Editing a nanobody against a PIN domain protein

Our target was a PIN domain-containing protein from Cyanophyceae, the cyanobacteria, and its sequence may represent just one domain: MTVFAVVLDSCVLYPMYLRDTLLCAAEAGLYQPYWTEEILEGAFGNLIKDERITPQKADSLYKLVNKAFPEAMIPVTPKLIPCMDNHEGDRHVLAAALIAKAQVIVSDNLKHFPESSLNQFRVEAQSADTFLTFLWDLSPETMVDVLRTQVKGKKKPKLTILDLLDRLKEQTPTLVQRYQTFNQ

The site was a mostly helical stretch, where a nonpolar patch of target F44, I48, P55, A58 and Y62 lay among charged residues such as E37, E41, K49 and D50.

We started from this nanobody: QVQLQESGGGLVQAGGSLRLSCAASGTRLGFVDTGWYRQAPGKEREFVAAITLEGSINYADSVKGRFTISRDNAKNTVYLQMNSLKPEDTAVYYCAVNAKRSSSWDDPDYWGQGTQVTVSS

In silico complex, binder last:
């Protein structure tokens, strides 16, 4: 049994709605997510620094995502880092992809993962828009359910599907176009 | 609520060593910047050392080369290894956290209770 393994970089976990879309798609069984301690520290530490969440909420979010995906945390050995030749600050991400045997790294910092650094490992870097559009093309019905589930239960403020699409369109415009076309 | 608890203080002879620990709850230390301060009787609290969430380290000039700050994210603990201790290092040592990008080390966001270090001649 092969689970489609994917490493999620800090930059796609920082924006709340994009993070939620990616994690809801994983919970729906479309792929198996992986991350490192450094990935979560980069996302949630910067949310604290930018005053988007409190330290207490960041701690709760950390516990929640690890409880929801107990196999996602990859302990990257320091010995593997010097073997990577991509951007120095993101070598732990590529190393995690090797350990997890991931096929895709999802990041909006694609220049930090040049193809020449990834090809020998059979790993591809994709933007969040490219990756979510790929998942959509595999199962449009499942991705519709993912997006609609995200909006359910939101009360403060109440979230509509149109609100969610507006929040996603800057980072994932192709995914938004897919949804709008499919639901005509 | 963020809580910080220091330990490892005590009495030591000059030239000796101590290792202070600061255990955190209510946040992860990998998400925030953490520092050590000290306050001698009758003096103002002064900066000793800091480690950022990214791992950058700064020391006060008076402790460079003698003290080492480190962080163990798995144990959610920051350490201060104090070597070559001098009587002028005698103080209550505090752990503190800065979480905000605009935070000032003159007014950290969260403080521990402190641990006494006494260095005898």
């Amino acid at each position: 049994m092969t689970v489609f393994a994917v490493v999620l970089d800090s930059c796609v976990l920082y924006p709340m709605y994009l993070r939620d879309t990616l994690l809801c798609a994983a919970e729906a069984g479309l792929y198996q997510p992986y991350w490192t301690e450094e990935i979560l520290e980069g996302a949630f530490g910067n949310l604290i620094k930018d005053e988007r969440i409190t330290p207490q909420k960041a701690d709760s979010l950390y516990k929640l995502v690890n409880k929801a995906f107990p196999e996602a945390m990859i302990p990257v050995t320091p010995k593997l880092i010097p073997c990577m030749d991509n951007h120095e600050g993101d070598r732990h991400v590529l190393a995690a992809a090797l350990i997890a045997k991931a096929q895709v790294i999802v990041s909006d910092n694609l220049k930090h993962f040049p193809e020449s650094s990834l090809n020998q490992f059979r790993v591809e870097a994709q933007s969040a828009d490219t990756f979510l559009t790929f998942l959509w093309d595999l199962s449009p019905e499942t991705m519709v359910d993912v997006l609609r589930t995200q909006v359910k239960g939101k009360k403060k403020p109440k979230l509509t599907i149109l609100d969610l699409l507006d929040r996603l369109k800057e980072q994932t415009p192709t995914l938004v176009q897919r949804y709008q076309t499919f639901n005509q | 609520q963020v809580q910080l608890q220091e330990s490892g203080g005590g009495l030591v002879q000059a030239g000796g060593s101590l290792r202070l620990s600061c255990a955190a709850s209510g946040t992860r230390l990998g998400f925030v910047d953490t520092g050590w301060y000290r306050q001698a009787p009758g003096k103002e609290r002064e900066f000793v050392a800091a480690i950022t969430l990214e791992g950058s380290i700064n020391y006060a000039d008076s402790v460079k080369g003698r003290f080492t700050i480190s962080r163990d994210n798995a144990k959610n603990t920051v350490y201060l290894q104090m070597n070559s201790l001098k009587p002028e290092d005698t103080a209550v040592y505090y752990c503190a956290v800065n979480a905000k990008r605009s935070s000032s080390w003159d007014d950290p966001d969260y403080w521990g209770q402190g641990t006494q270090v006494t260095v005898s001649s």

Numbering ran sequentially along each chain, with no antibody scheme. The binder's CDR1 loop laid F31 on the nonpolar patch, CDR2 met target G45 and K49, and CDR3 reached target K49 through E51. Every structure and outcome here came from computation, and none was measured in a laboratory.

The first mutant, V32→L in CDR1, was predicted to bind more tightly. Valine had only grazed target I48, whereas leucine, one carbon longer, packed against it and probably buried more nonpolar surface. Binder Q1 also gained a backbone hydrogen bond to target Q56, and binder T27 one to the backbone of target P55. This became the best design so far.

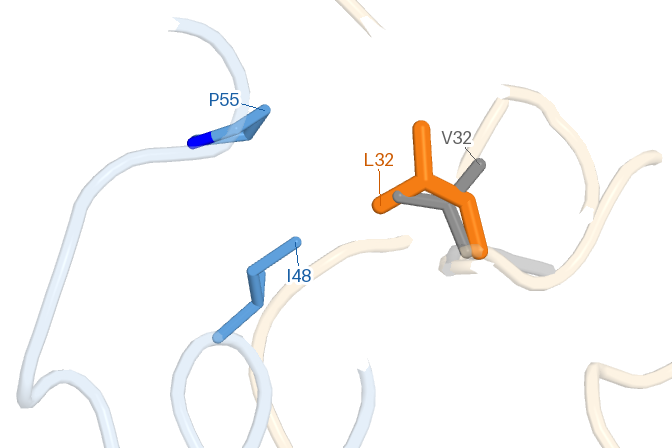
V32→L near target I48 and P55, with the old side chain gray, the new one orange and target residues blue. The close-ups each come from a single predicted structure, whose polar contacts are dashed; the text follows the consensus of the predictions, so the two can differ.

In CDR2, L53→V made the modelled interaction weaker. Leucine had lain across target E41, G45 and K49, while the shorter valine scarcely reached K49. Leucine stayed.

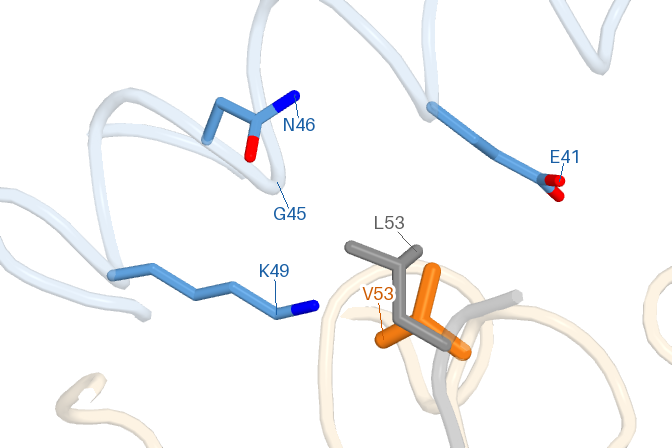
L53→V beside target E41, G45, N46 and K49.

S102→Y, in CDR3, was predicted to be strongly deleterious. Serine had brushed target E51, and tyrosine found no lasting contact. Binder Q1 lost its hydrogen bond, but these small changes hardly explained so large a drop.

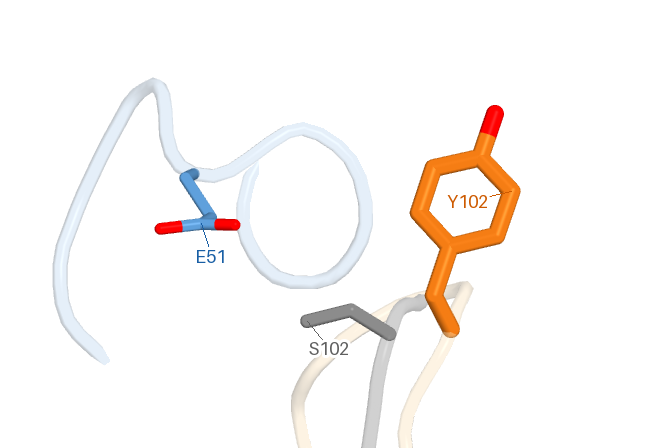
S102→Y near target E51.

Back in CDR1, L32→A underperformed badly in silico. Leucine had rested on target I48, and with alanine the binder could not be placed reliably. Alanine, valine and leucine thus fared in order of size, suggesting that reaching I48 mattered.

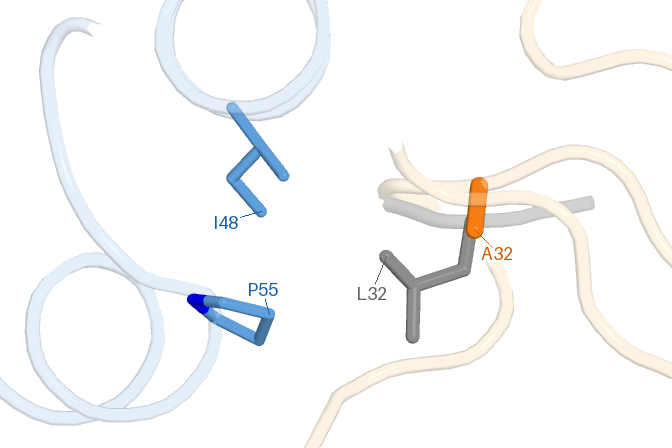
L32→A with target I48 and P55.

T27→S, also in CDR1, was predicted to diminish binding. Threonine had both packed against target P55 and hydrogen-bonded to its backbone; serine bonded to target D59 instead. Threonine's extra methyl group presumably suited the proline ring.

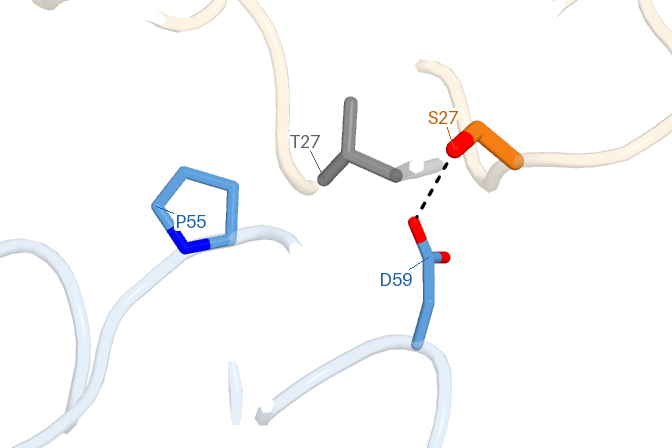
T27→S with target P55 and D59.

Next door, R28→K weakened the modelled interaction. Lysine still leaned on target Y62 but lost arginine's salt bridge to target E37. Positive charge alone was apparently insufficient without arginine's longer reach and broader head.

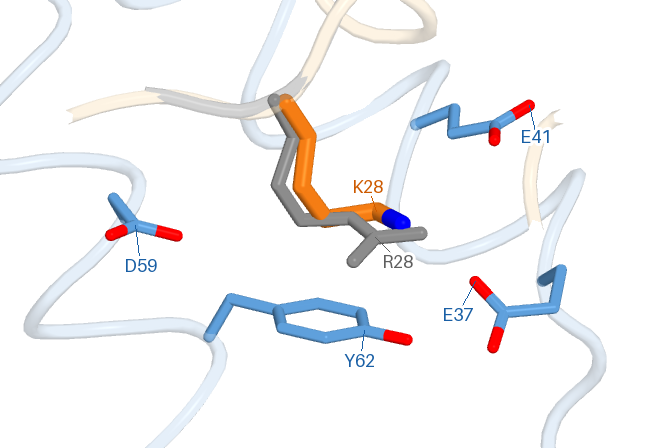
R28→K among target E37, E41, D59 and Y62.

The L53→Y mutant was predicted to bind more weakly. Tyrosine stayed against target K49 and hydrogen-bonded to N46, but gave up leucine's packing on E41 and G45. Binder E54 also lost its salt bridge to target K49, so the ring may have been too bulky here.

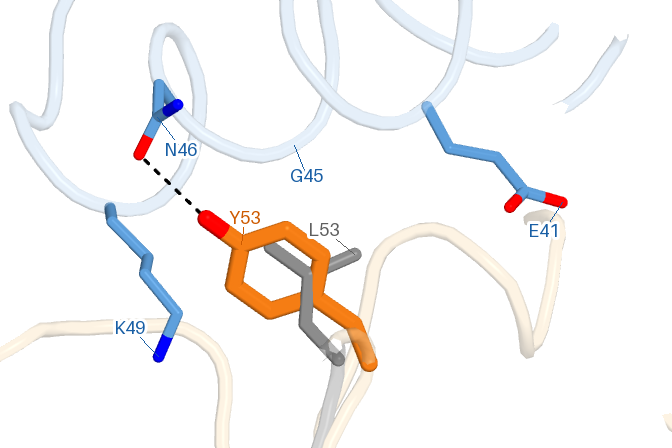
L53→Y beside target E41, G45, N46 and K49.

G30→V + A99→P, spanning CDR1 and CDR3, was predicted to diminish binding sharply. Glycine had lightly touched target E41, and alanine target I48, K49 and P55. The mutant gave no trustworthy arrangement to inspect. Both edits could have constrained the loop backbones, but their effects could not be separated.

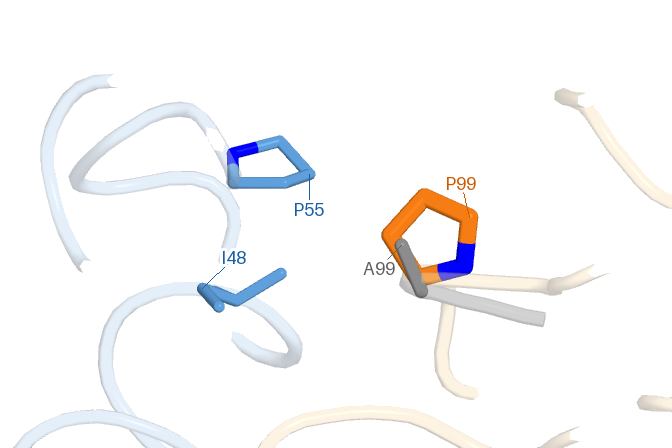
A99→P near target I48 and P55.

With G30→H alone, the modelled interaction got much weaker. Yet histidine hydrogen-bonded to target E37 and packed against E41 and Y62, where glycine had made hardly any contact. The added contacts did not account for the result.

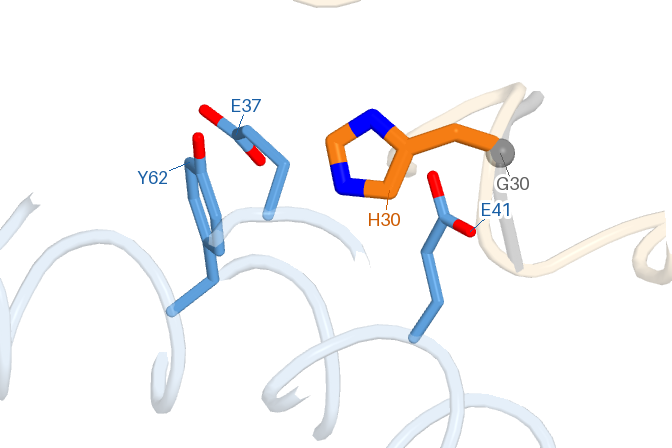
G30→H with target E37, E41 and Y62.

G30→R underperformed heavily in silico, despite new salt bridges to target E37 and E41. Binder T27 and the framework residue N73 lost their hydrogen bonds to the target. Taking the edits at this position together, the loop may have needed a backbone shape that glycine adopts most easily.

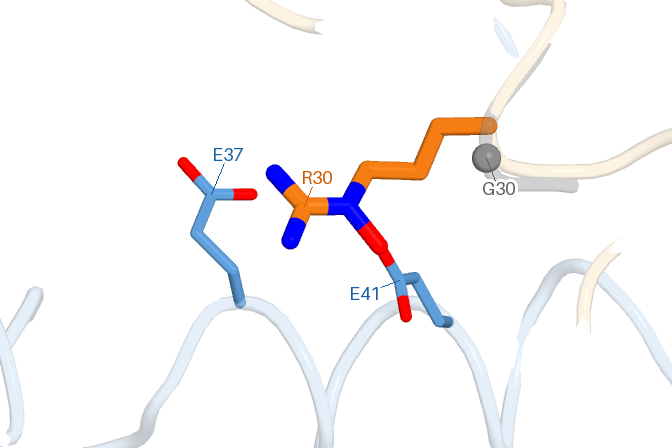
G30→R with target E37 and E41.

N58→K + A99→L, in CDR2 and CDR3, was predicted to boost binding. Binder position 58 had no stable target contact before or after. Leucine settled against target P55, which alanine had only skimmed, although binder R101 lost its backbone hydrogen bond with target K49. The added nonpolar packing was a plausible cause, but neither edit was tested alone. Both joined L32 in the best design so far.

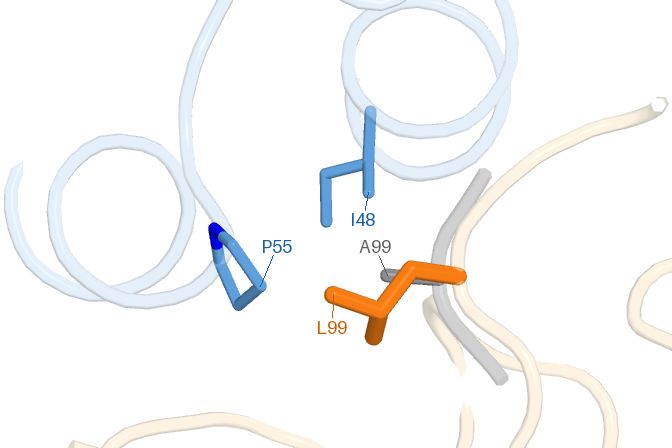
A99→L near target I48 and P55.

I57→T, in CDR2, was predicted to be neutral. Neither side chain engaged the target steadily, and although binder R101 recovered its backbone bond, the edit was not kept.

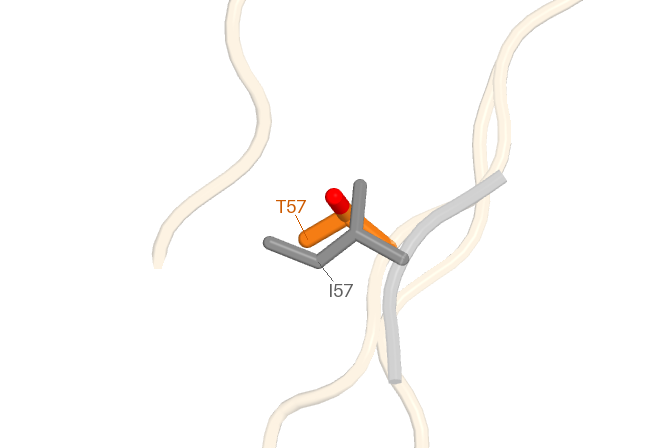
I57→T, with no target residue close enough to draw.

The CDR3 mutant N98→L outperformed the best design so far in silico. Neither residue held a target contact. Binder R101 regained its backbone bond to target K49, but the neutral I57→T had done that too, so the contacts left the gain unexplained. Perhaps leucine steadied the loop itself. The edit was carried forward.

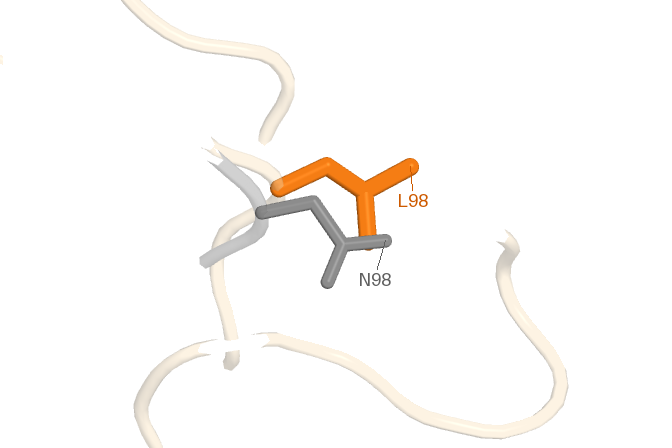
N98→L, with no target residue near enough to show.

G26→R + L53→I was predicted to be deleterious. In CDR1, arginine merely skirted target P55, Q56 and D59, as glycine had. Isoleucine kept leucine's contact with target G45 and K49 but not E41, and binder R28 lost its salt bridge to target E37. Either edit could have been responsible.

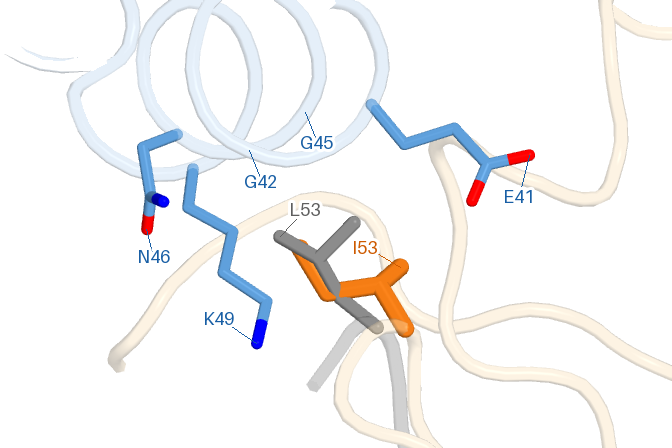
L53→I beside target E41, G45 and K49.

R28→S + F31→W made the modelled interaction far weaker. Arginine had paired with target E37, and phenylalanine had nestled among target E41, F44, G45, I48, A58 and Y62. No dependable binding geometry emerged afterward. Losing the charge, crowding the patch with a larger ring, or both might have done it.

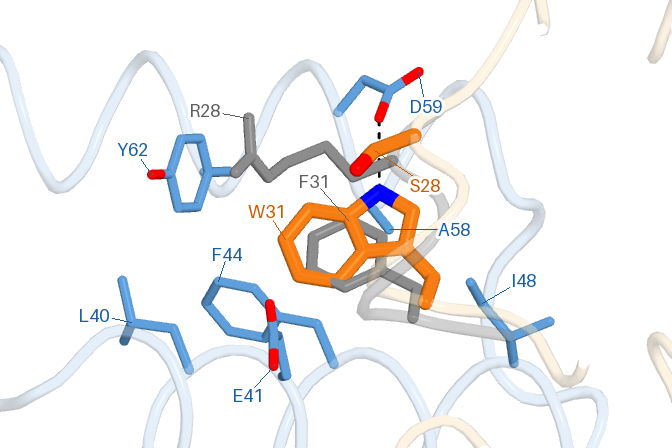
R28→S + F31→W with target E41, F44, I48, A58 and Y62.

L53→M left predicted binding about the same. Methionine covered target G45 and K49 without leucine's contact to E41, suggesting that a flexible nonpolar chain of similar size could substitute. Leucine was retained.

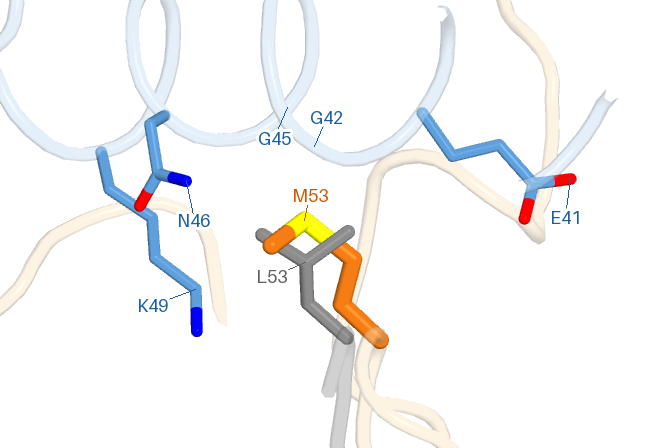
L53→M beside target E41, G45 and K49.

L53→N + I57→T underperformed in silico. Asparagine traded leucine's packing for a hydrogen bond to target K49, while binder position 57 still had no steady contact. Since I57→T had been neutral in an earlier background, the polar residue at 53 was the likelier cause.

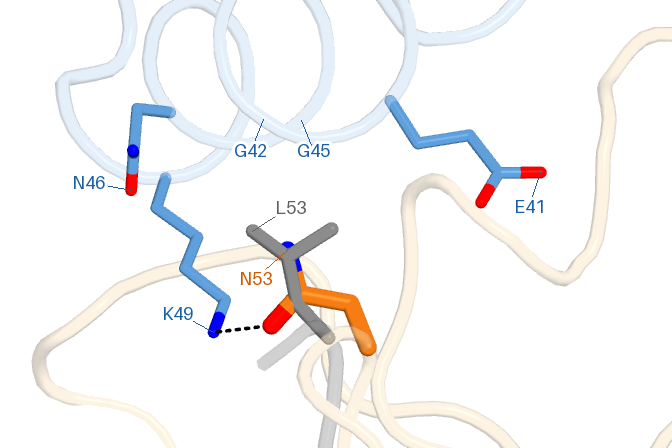
L53→N beside target E41, G45 and K49.

F31→V + D33→E, both in CDR1, was predicted to bind much more weakly. Valine kept part of phenylalanine's footprint but no longer reached target A58 or Y62. Glutamate preserved aspartate's salt bridge to target K49 and added packing there. The missing ring seemed the likelier cost, though the pair could not establish that.

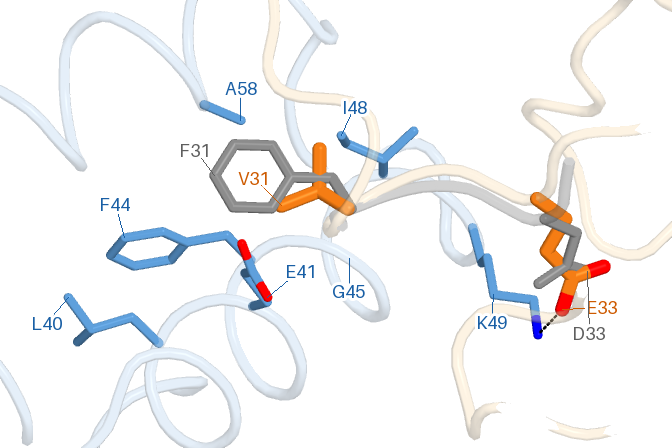
F31→V + D33→E with target E41, F44, I48, K49 and A58.

The best design overall carried V32→L + N58→K + N98→L + A99→L. It far outperformed the starting nanobody in silico, with a confidently predicted interface.

Its sequence was: QVQLQESGGGLVQAGGSLRLSCAASGTRLGFLDTGWYRQAPGKEREFVAAITLEGSIKYADSVKGRFTISRDNAKNTVYLQMNSLKPEDTAVYYCAVLLKRSSSWDDPDYWGQGTQVTVSS

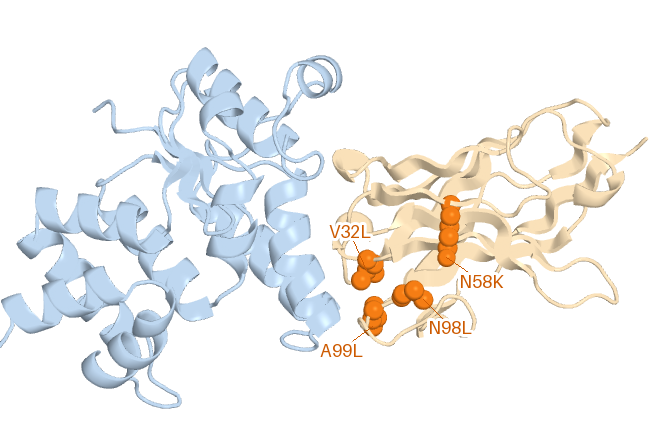
The final complex, with the target pale blue, the binder pale orange and side chains that differ from the start as orange spheres.

So what did this target want? The predictions favored a nonpolar center, with binder F31 spread over the patch around target F44, L32 reaching target I48, and T27 and L99 against target P55. At binder position 53, they favored leucine or methionine over target G45 and K49. Around that center they favored complementary charges, especially arginine at binder 28 for target E37; the final model also paired binder D33 and E54 with target K49, and binder R101 with target D50. Despite little or no direct contact, they preferred glycine at binder 30 and leucine at 98.

They disfavored shortening binder 27 or 32, putting a small, polar or aromatic residue at 53, adding a side chain at 30, and placing tyrosine at 102. Replacing binder F31 also looked risky, although it was only tried alongside other edits. New hydrogen bonds and salt bridges were no guarantee of tighter predicted binding, particularly when existing contacts were lost along the way.